# Side-chain replacements in a minibinder for an MPN domain-containing protein

The target is an MPN domain-containing protein from Bacillota.

Target sequence: MRVLRYKTKLVNKKAVLVKESSRNYPDMPRNQFRRSSDVASFGKGYLHLHDETEEYIYMLCLDTRCRLIALFEISHGSVDTSVISPREVFQKALLANASNIIMLHNHPSGDSQPSSNDIAVTQRLEDTGVIVGIRVVDHVIIGHENCYSICEDRYISESNNTNTELEKENKNDGN

Starting binder sequence: MSESDEEEAWRLIYKYYPELQEKMTLEEFRKRAEPYIRKILGGGTSEEVLEALNALFDEIERLL

Predicted starting complex, target first:
Amino acid sequence: MRVLRYKTKLVNKKAVLVKESSRNYPDMPRNQFRRSSDVASFGKGYLHLHDETEEYIYMLCLDTRCRLIALFEISHGSVDTSVISPREVFQKALLANASNIIMLHNHPSGDSQPSSNDIAVTQRLEDTGVIVGIRVVDHVIIGHENCYSICEDRYISESNNTNTELEKENKNDGN
Amino acid sequence: MSESDEEEAWRLIYKYYPELQEKMTLEEFRKRAEPYIRKILGGGTSEEVLEALNALFDEIERLL
Repeated sequence: MRVLRYKTKLVNKKAVLVKESSRNYPDMPRNQFRRSSDVASFGKGYLHLHDETEEYIYMLCLDTRCRLIALFEISHGSVDTSVISPREVFQKALLANASNIIMLHNHPSGDSQPSSNDIAVTQRLEDTGVIVGIRVVDHVIIGHENCYSICEDRYISESNNTNTELEKENKNDGN
Repeated sequence: MSESDEEEAWRLIYKYYPELQEKMTLEEFRKRAEPYIRKILGGGTSEEVLEALNALFDEIERLL
């Protein structure tokens, strides 16, 4: 999978995308995020989030086929998810022509259980996404030993567990 | 664009701004935000939606 990392800059008072890097990640067959475990594997295998000492917040921008079209770092440091701005998230997603987004961050403490702020910001992003026409598919938290899917409301199972999909877990095709 | 879709959009935005709820009613907010919400829900290009979204958030910031 080709991973295109972007940031935004002002050019003539308009926000534009600036490519920061283009790198290959071969461990994502079909270049699709079909399960929460795909997101967790990317967060660990490409971003190495389980090894970070600081909290990083990323957004994955996807097309209608759930293929990665853009990667953004939203923030990093000792700040919590309460600093996630729906305005900034959806500005970047719209500039990237995203159909869907996935939020991704780590807990340096090692436990991926979501905070009340993690849950609240996810709901706010989902509600804003309905208005803007960009679906929030999931918000995945990376810990040391486990990962959590906020939208599935559970720890992410190893690949041998049944019936885990980002789009359809207990929601009858959430598209 | 349906009237119920617009009503849901107003309520969702208004819900997340406690200071705005203290300063004005949903109906007063709706009147101020209506032109921006209509553009967003009208389903134009990503650039058109982005411009309308930025204008909506600029308006909200002015009201706070």

Every structure and binding outcome here is a prediction from a modeled interface, not a measurement.

## Y17W, V49I, L53Y and F57Q

Would the binder bind better or worse after these replacements?

Prediction: Worse. In a binder loop, Trp17 loses the hydrogen bond that Tyr17 makes to the target's Arg124. On binder helix 4, Tyr53 reaches the target's Arg87 and Thr128 but gives up Leu53's contact with Phe90, while Ile49 and Gln57 keep their predecessors' partners. The lost bond or a poorly placed Tyr53 hydroxyl could be responsible, but the effects cannot be separated. The starting design remains the parent sequence, the best so far, on which the next candidate is built.

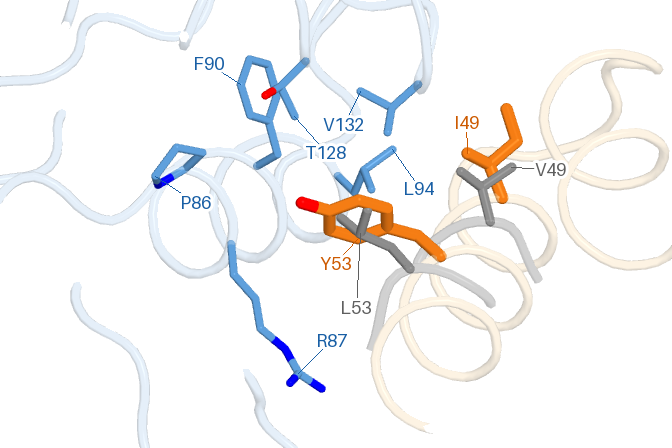
L53Y and V49I near the target's Arg87, Phe90, Leu94 and Val132, with old side chains gray, new ones orange and target residues blue. The close-ups each come from a single predicted structure, whose polar contacts are dashed; the description keeps to bonds found in a majority of the models.

## F57Y

Might the F57Y candidate be expected to bind the target more poorly?

Prediction: No; it should bind better. Either ring on helix 4 lies against the target's Arg87, and tyrosine's hydroxyl may suit that charged neighbor. The contacts alone do not explain the gain, since the binder's Leu53 loses touch with Phe90 and its Asn54 loses a hydrogen bond to Gln91. F57Y enters the parent sequence.

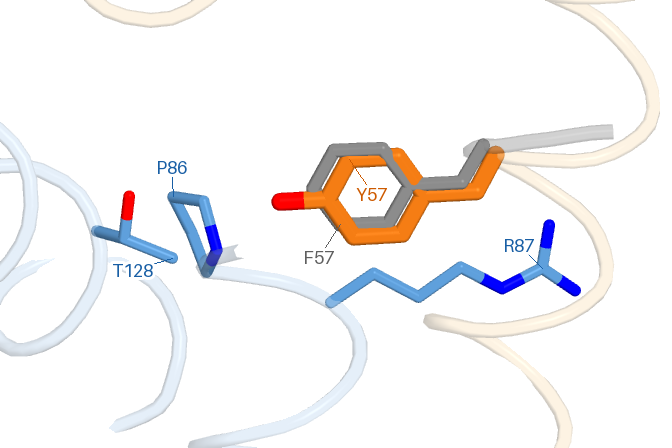
F57Y beside the target's Pro86, Arg87 and Thr128.

## S46T, L50S, L53M and N54Q

Is binding lost with these helix 4 replacements?

Prediction: Yes, binding declines. Thr46 preserves Ser46's contacts, and Ser50 keeps the target's Leu94 but no longer reaches Gln91 or Leu95. Met53 spreads onto Phe90, Gln91 and Leu94, and Gln54 hydrogen-bonds to Arg87. These gains may be offset by a polar serine beside a greasy surface, or by the cost of ordering flexible side chains. The candidate is set aside.

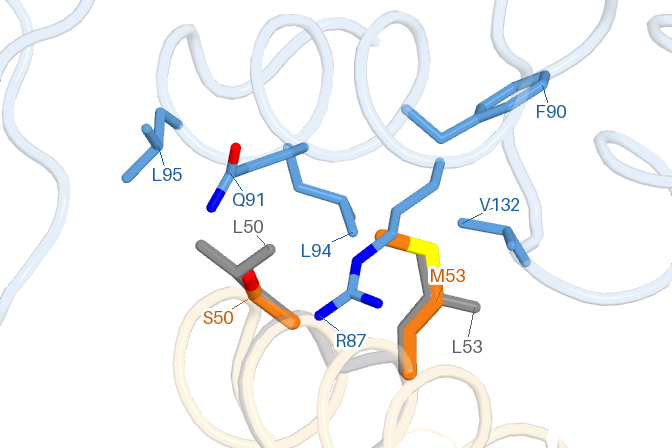
L53M and L50S with the target's Phe90, Gln91, Leu94, Leu95 and Val132.

## Y17Q, L41F, N54T and E61S

Would this combination make the binder better or worse?

Prediction: Far worse, and the model cannot place it reliably on the target. In the parent sequence, Glu61 forms a salt bridge with the target's Arg87, Leu41 on helix 3 rests against Ile131, and Tyr17 and Asn54 only graze the target. Serine cannot supply that salt bridge, and phenylalanine might crowd Ile131, but neither idea is tested alone. Nothing is carried forward.

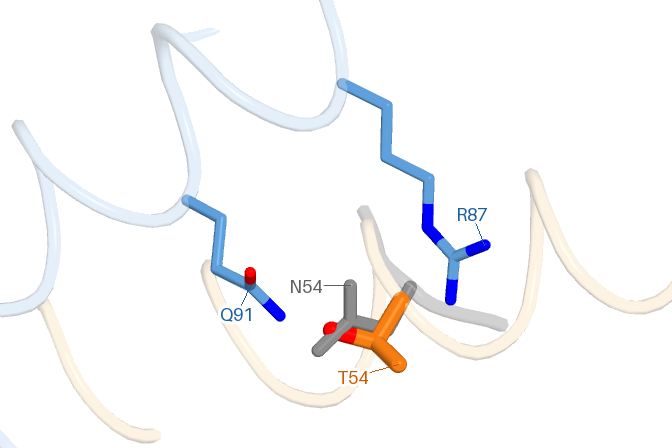
N54T near the target's Arg87 and Gln91.

## A9Y

Might the A9Y candidate be expected to bind more poorly?

Prediction: No; binding should be similar. Ala9, on binder helix 1, touches the target's Ile131. Tyrosine extends that contact to Val130, which the binder's Leu12 now meets too, but Leu41 loses Ile131. The gains and loss may cancel, and Ala9 stays.

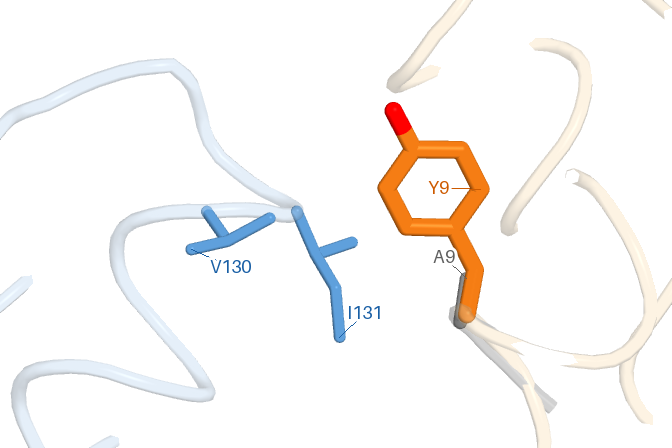
A9Y beside the target's Val130 and Ile131.

## V49I

Is binding lost with V49I alone?

Prediction: No, it's preserved. Both branched, nonpolar side chains sit against the target's Leu94, and isoleucine's extra carbon finds no new partner. This suggests that V49I was not the main trouble in the first candidate. The parent sequence keeps Val49.

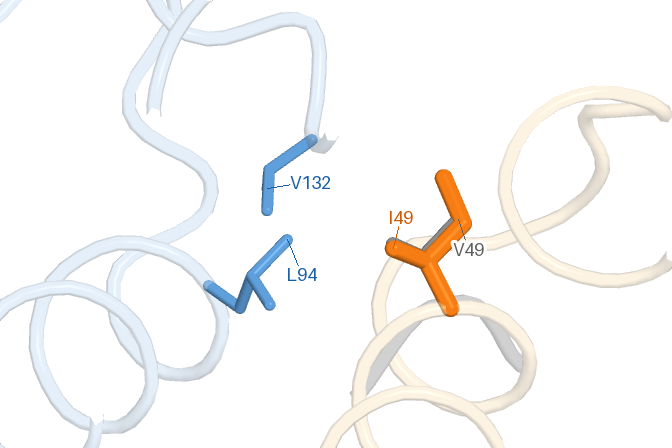
V49I near the target's Leu94 and Val132.

## L50A

Would the binder bind better or worse after L50A?

Prediction: Neither, it should be similar. Leu50 spans the target's Gln91, Leu94 and Leu95, whereas alanine reaches only Leu94. Elsewhere, the binder's Leu12 picks up Val130, Ile40 picks up Val132, and Glu51 forms a salt bridge with Lys14, perhaps compensating. Leu50 stays, though its full reach appears dispensable.

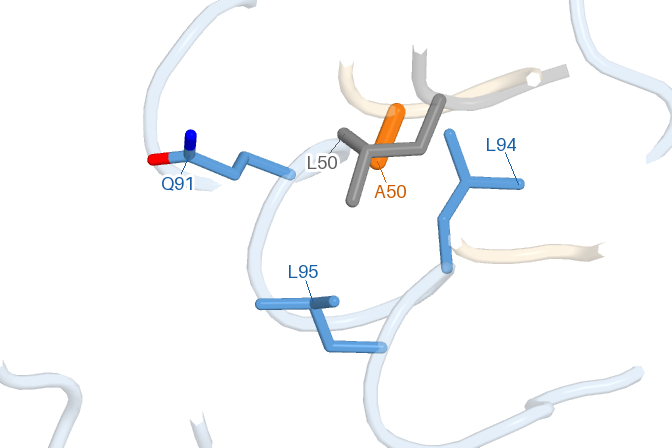
L50A facing the target's Gln91, Leu94 and Leu95.

## A9W

Might the A9W candidate be expected to bind more poorly?

Prediction: No; binding should be much the same. Despite its size, tryptophan only brushes the target's Ile131, which alanine already contacts, while the binder's Leu12 gains Val130. Position 9 seems to have room for bulk without rewarding it, and the replacement is not kept.

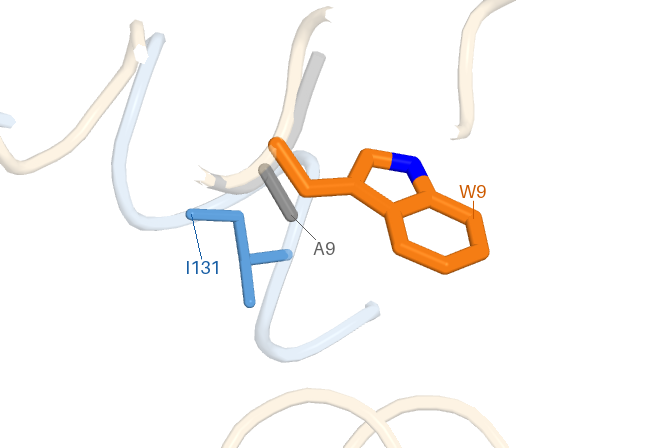
A9W next to the target's Ile131.

## S46W

Is binding lost with S46W?

Prediction: Yes, binding declines. Ser46, on helix 4, touches the target's Leu94 and hydrogen-bonds to Asn97 in a target loop. Tryptophan lies across Leu94, Leu95 and Asn97, and the binder's Leu53 regains Phe90, but the hydrogen bond disappears. A small polar side chain apparently suits this spot better than a broad ring, so Ser46 stays.

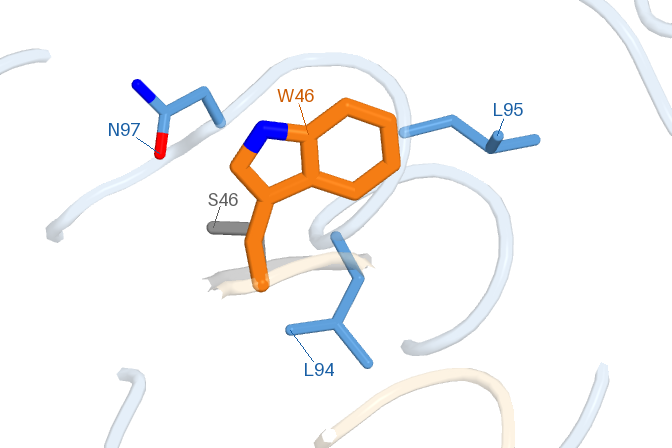
S46W against the target's Leu94, Leu95 and Asn97.

## L53I

Would the binder bind better or worse after L53I?

Prediction: Far worse, with no trustworthy bound arrangement. In the parent sequence, Leu53 contacts the target's Val132. Isoleucine is the same size and similarly greasy, but it branches closer to the backbone, which may fit poorly between helix 4 and the target. Shape seems to matter greatly here. The candidate is dropped.

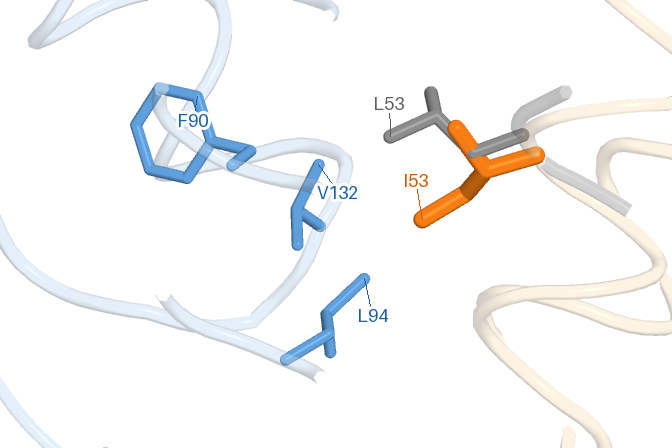
L53I near the target's Phe90, Leu94 and Val132.

## L50F

Might the L50F candidate be expected to bind more poorly?

Prediction: Yes, poorer binding is expected. Phenylalanine meets the same target residues as leucine, Gln91, Leu94 and Leu95, and the binder's Asn54 even recovers its hydrogen bond to Gln91. The contacts do not account for the decline. Since alanine is tolerated, the rigid ring may simply be too bulky. Leu50 is retained.

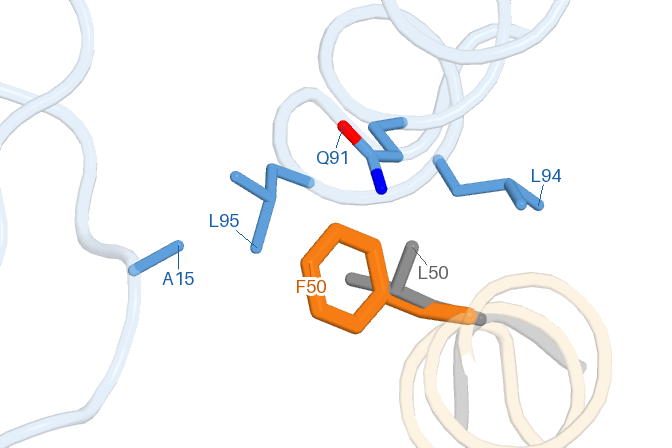
L50F among the target's Ala15, Gln91, Leu94 and Leu95.

## K15R, S46A, Y57M and D58W

Is binding lost with this set of replacements?

Prediction: Yes, binding declines sharply, and the model finds no dependable complex. Arginine could in principle maintain Lys15's salt bridge with the target's Asp127. However, alanine cannot make Ser46's side-chain hydrogen bond to Asn97, and the target's Arg87 loses both the ring of Tyr57 and the charge of Asp58. These losses may add up, though none is isolated. The parent sequence stands.

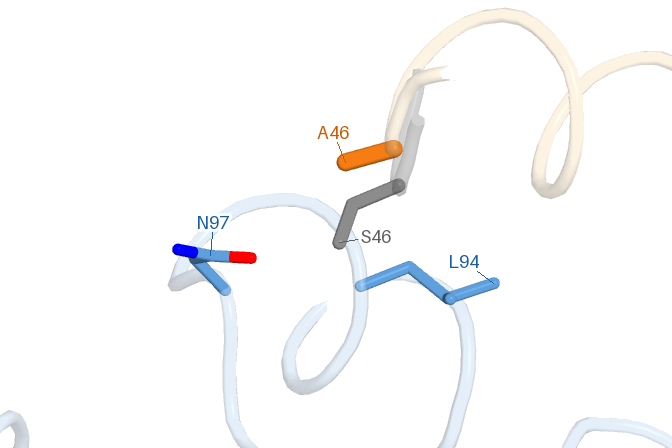
S46A beside the target's Leu94 and Asn97.

## W10A

Would the binder bind better or worse after W10A?

Prediction: Better. Neither tryptophan nor alanine at this helix 1 position makes lasting contact with the target, so the contacts offer no explanation. Alanine favors helices, and removing the large ring might help the binder settle into a suitable shape. W10A joins F57Y in the parent sequence.

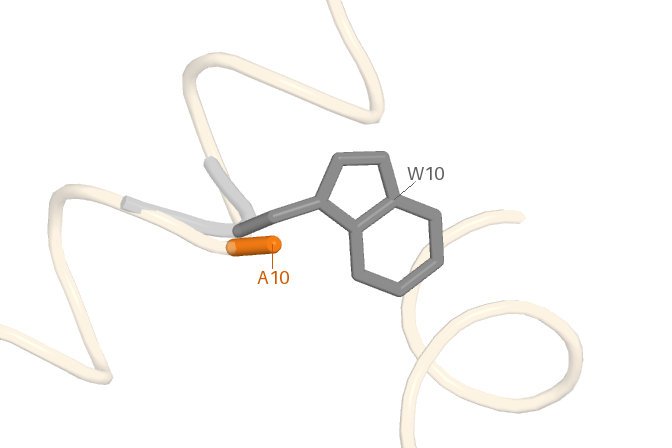
W10A, with no target residue close enough to be drawn.

## I13A, E22K, A52G and L53F

Might this candidate be expected to bind the target more poorly?

Prediction: No; it should bind better. Where Leu53 contacts only the target's Val132, Phe53 also reaches Arg87, Phe90, Gln91, Leu94 and Thr128. Nearby, the binder's Val49 gains Val132, Ser46 lies closer against Asn97, and Asn54 gains a backbone hydrogen bond with Arg87. Ala13 retains little of Ile13's contact with Ile131, while positions 22 and 52 stay out of the interface.

A flat, nonpolar ring filling the space between target helices is a plausible cause, but L53F is not tested alone, so the credit belongs to the group. All four replacements enter the parent sequence.

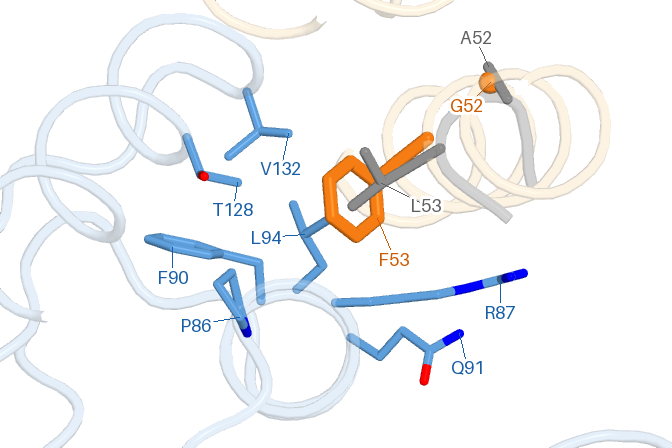
L53F and A52G with the target's Arg87, Phe90, Gln91, Leu94, Thr128 and Val132.

## E47Q

Is binding lost with E47Q?

Prediction: No, it's preserved. Glu47 on helix 4 forms a salt bridge with Lys14 on a target strand, and neutral glutamine makes no persistent contact. The charge pair seems to contribute little, perhaps because water competes for both partners. Glu47 stays.

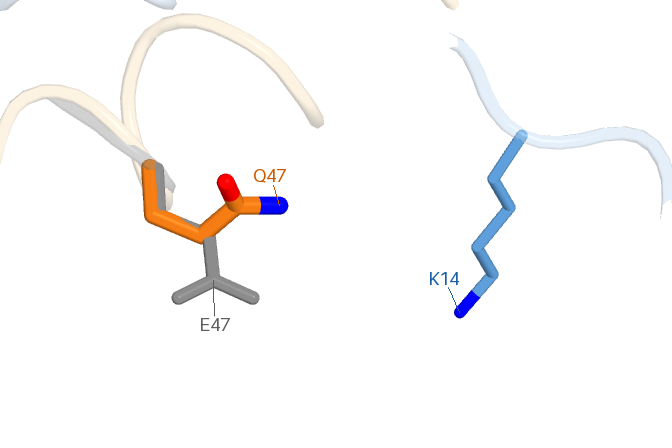
E47Q near the target's Lys14.

## A9N, L12F, Y17K and E61R

Would the binder bind better or worse after these replacements?

Prediction: Far worse, with no reliable placement on the target. In the parent sequence, Ala9 and Leu12 cover the target's Ile131, and Leu12 also meets Asp127 and Val130. Polar asparagine and bulkier phenylalanine may disturb that fit. Lys17 replaces a hydrogen-bond partner of Arg124, and Arg61 replaces a salt-bridge partner of Arg87, so each could bring positive charge toward a target arginine. Repulsion is a reasonable but unproven explanation, and the candidate is discarded.

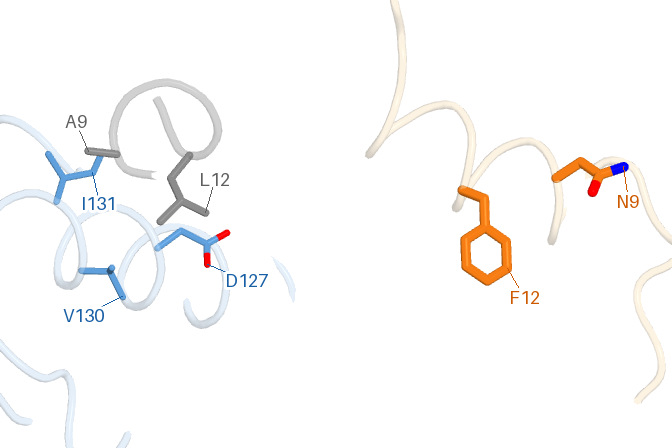
L12F and A9N near the target's Asp127, Val130 and Ile131, with the candidate laid onto the parent sequence's pose.

## P35K, E47K, V49I and N54D

Might this combination be expected to bind more poorly?

Prediction: No; binding should be similar. Asp54 keeps the backbone hydrogen bond with the target's Arg87 and trades Asn54's bond to Gln91 for a salt bridge with Arg87. Lys47 gives up the pairing with Lys14, again hinting that it is dispensable. Ile49 matches valine's contacts with Leu94 and Val132, and position 35 on helix 3 remains uninvolved. The parent sequence is unchanged.

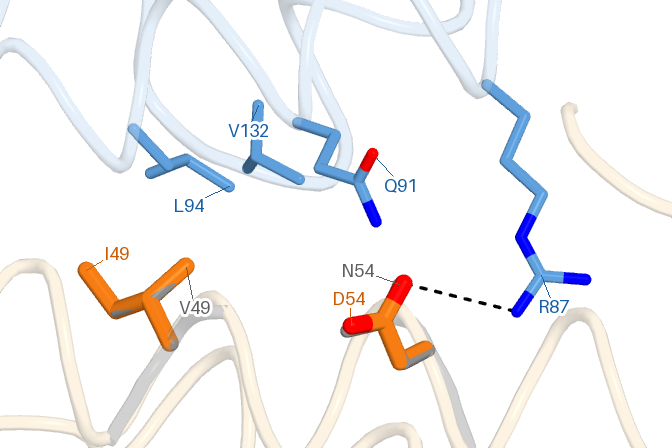
N54D and V49I with the target's Arg87, Gln91, Leu94 and Val132.

## A9I

Is binding lost with A9I?

Prediction: No, it's preserved. Isoleucine touches the target's Ile131 just as alanine does, while the binder's Ile40 loses Val132. As with tyrosine and tryptophan, added size brings no apparent advantage, and Ala9 remains.

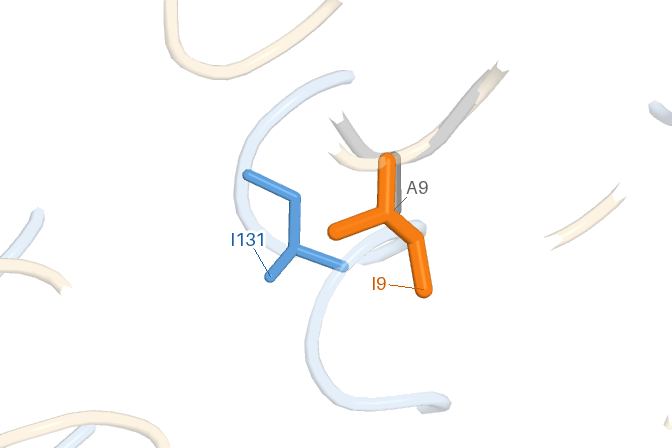
A9I beside the target's Ile131.

## What this target wants from a binder

The best design carries W10A, I13A, E22K, A52G, L53F and F57Y. It is predicted to bind far better than the starting design, with a confidently modeled interface.

Final binder sequence: MSESDEEEAARLAYKYYPELQKKMTLEEFRKRAEPYIRKILGGGTSEEVLEGFNALYDEIERLL

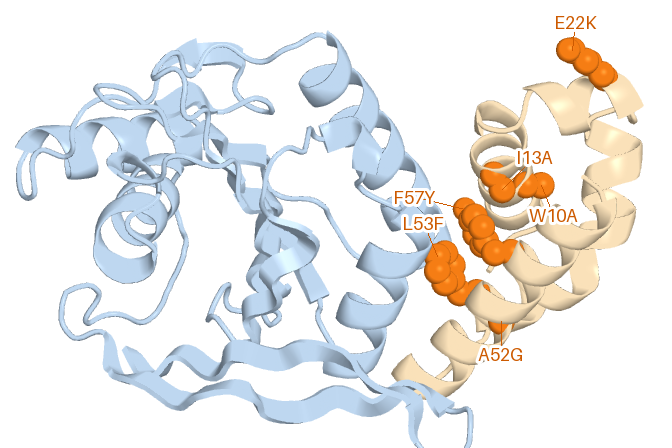
The whole final complex, with the target pale blue, the binder pale orange and side chains that differ from the start as orange spheres.

The predictions favor a close nonpolar fit between binder helix 4 and the target surface around Phe90, Leu94 and Val132. Phe53 is its centerpiece, although it arrives with other replacements. Isoleucine there is strongly disfavored, and tyrosine and methionine appear only in poorer combinations. Position 49 accepts valine or isoleucine, and position 50 accepts leucine or alanine but fares worse with phenylalanine. Position 46 does better with a small serine that hydrogen-bonds to the target's Asn97 than with tryptophan.

Around the target's Arg87, the predictions favor tyrosine over phenylalanine at binder position 57, accompanied by acidic Asp58 and Glu61. Every candidate that replaces either acid fares far worse, though always with other changes present. The binder's Asn54 adds hydrogen bonds to Arg87 and Gln91, while Glu47's salt bridge with Lys14 appears optional.

On the neighboring target helix, the favored design covers Ile131 with the binder's nonpolar Ala9, Leu12 and Ile40. Its Lys15 and Tyr16 engage Asp127, and Tyr17 hydrogen-bonds to Arg124. Alanine is enough at position 9 and is preferred to tryptophan at position 10, away from the interface. Overall, the predictions favor keeping these polar partners, avoiding positive charge opposite the target's arginines, and avoiding large rings at positions 46 and 50.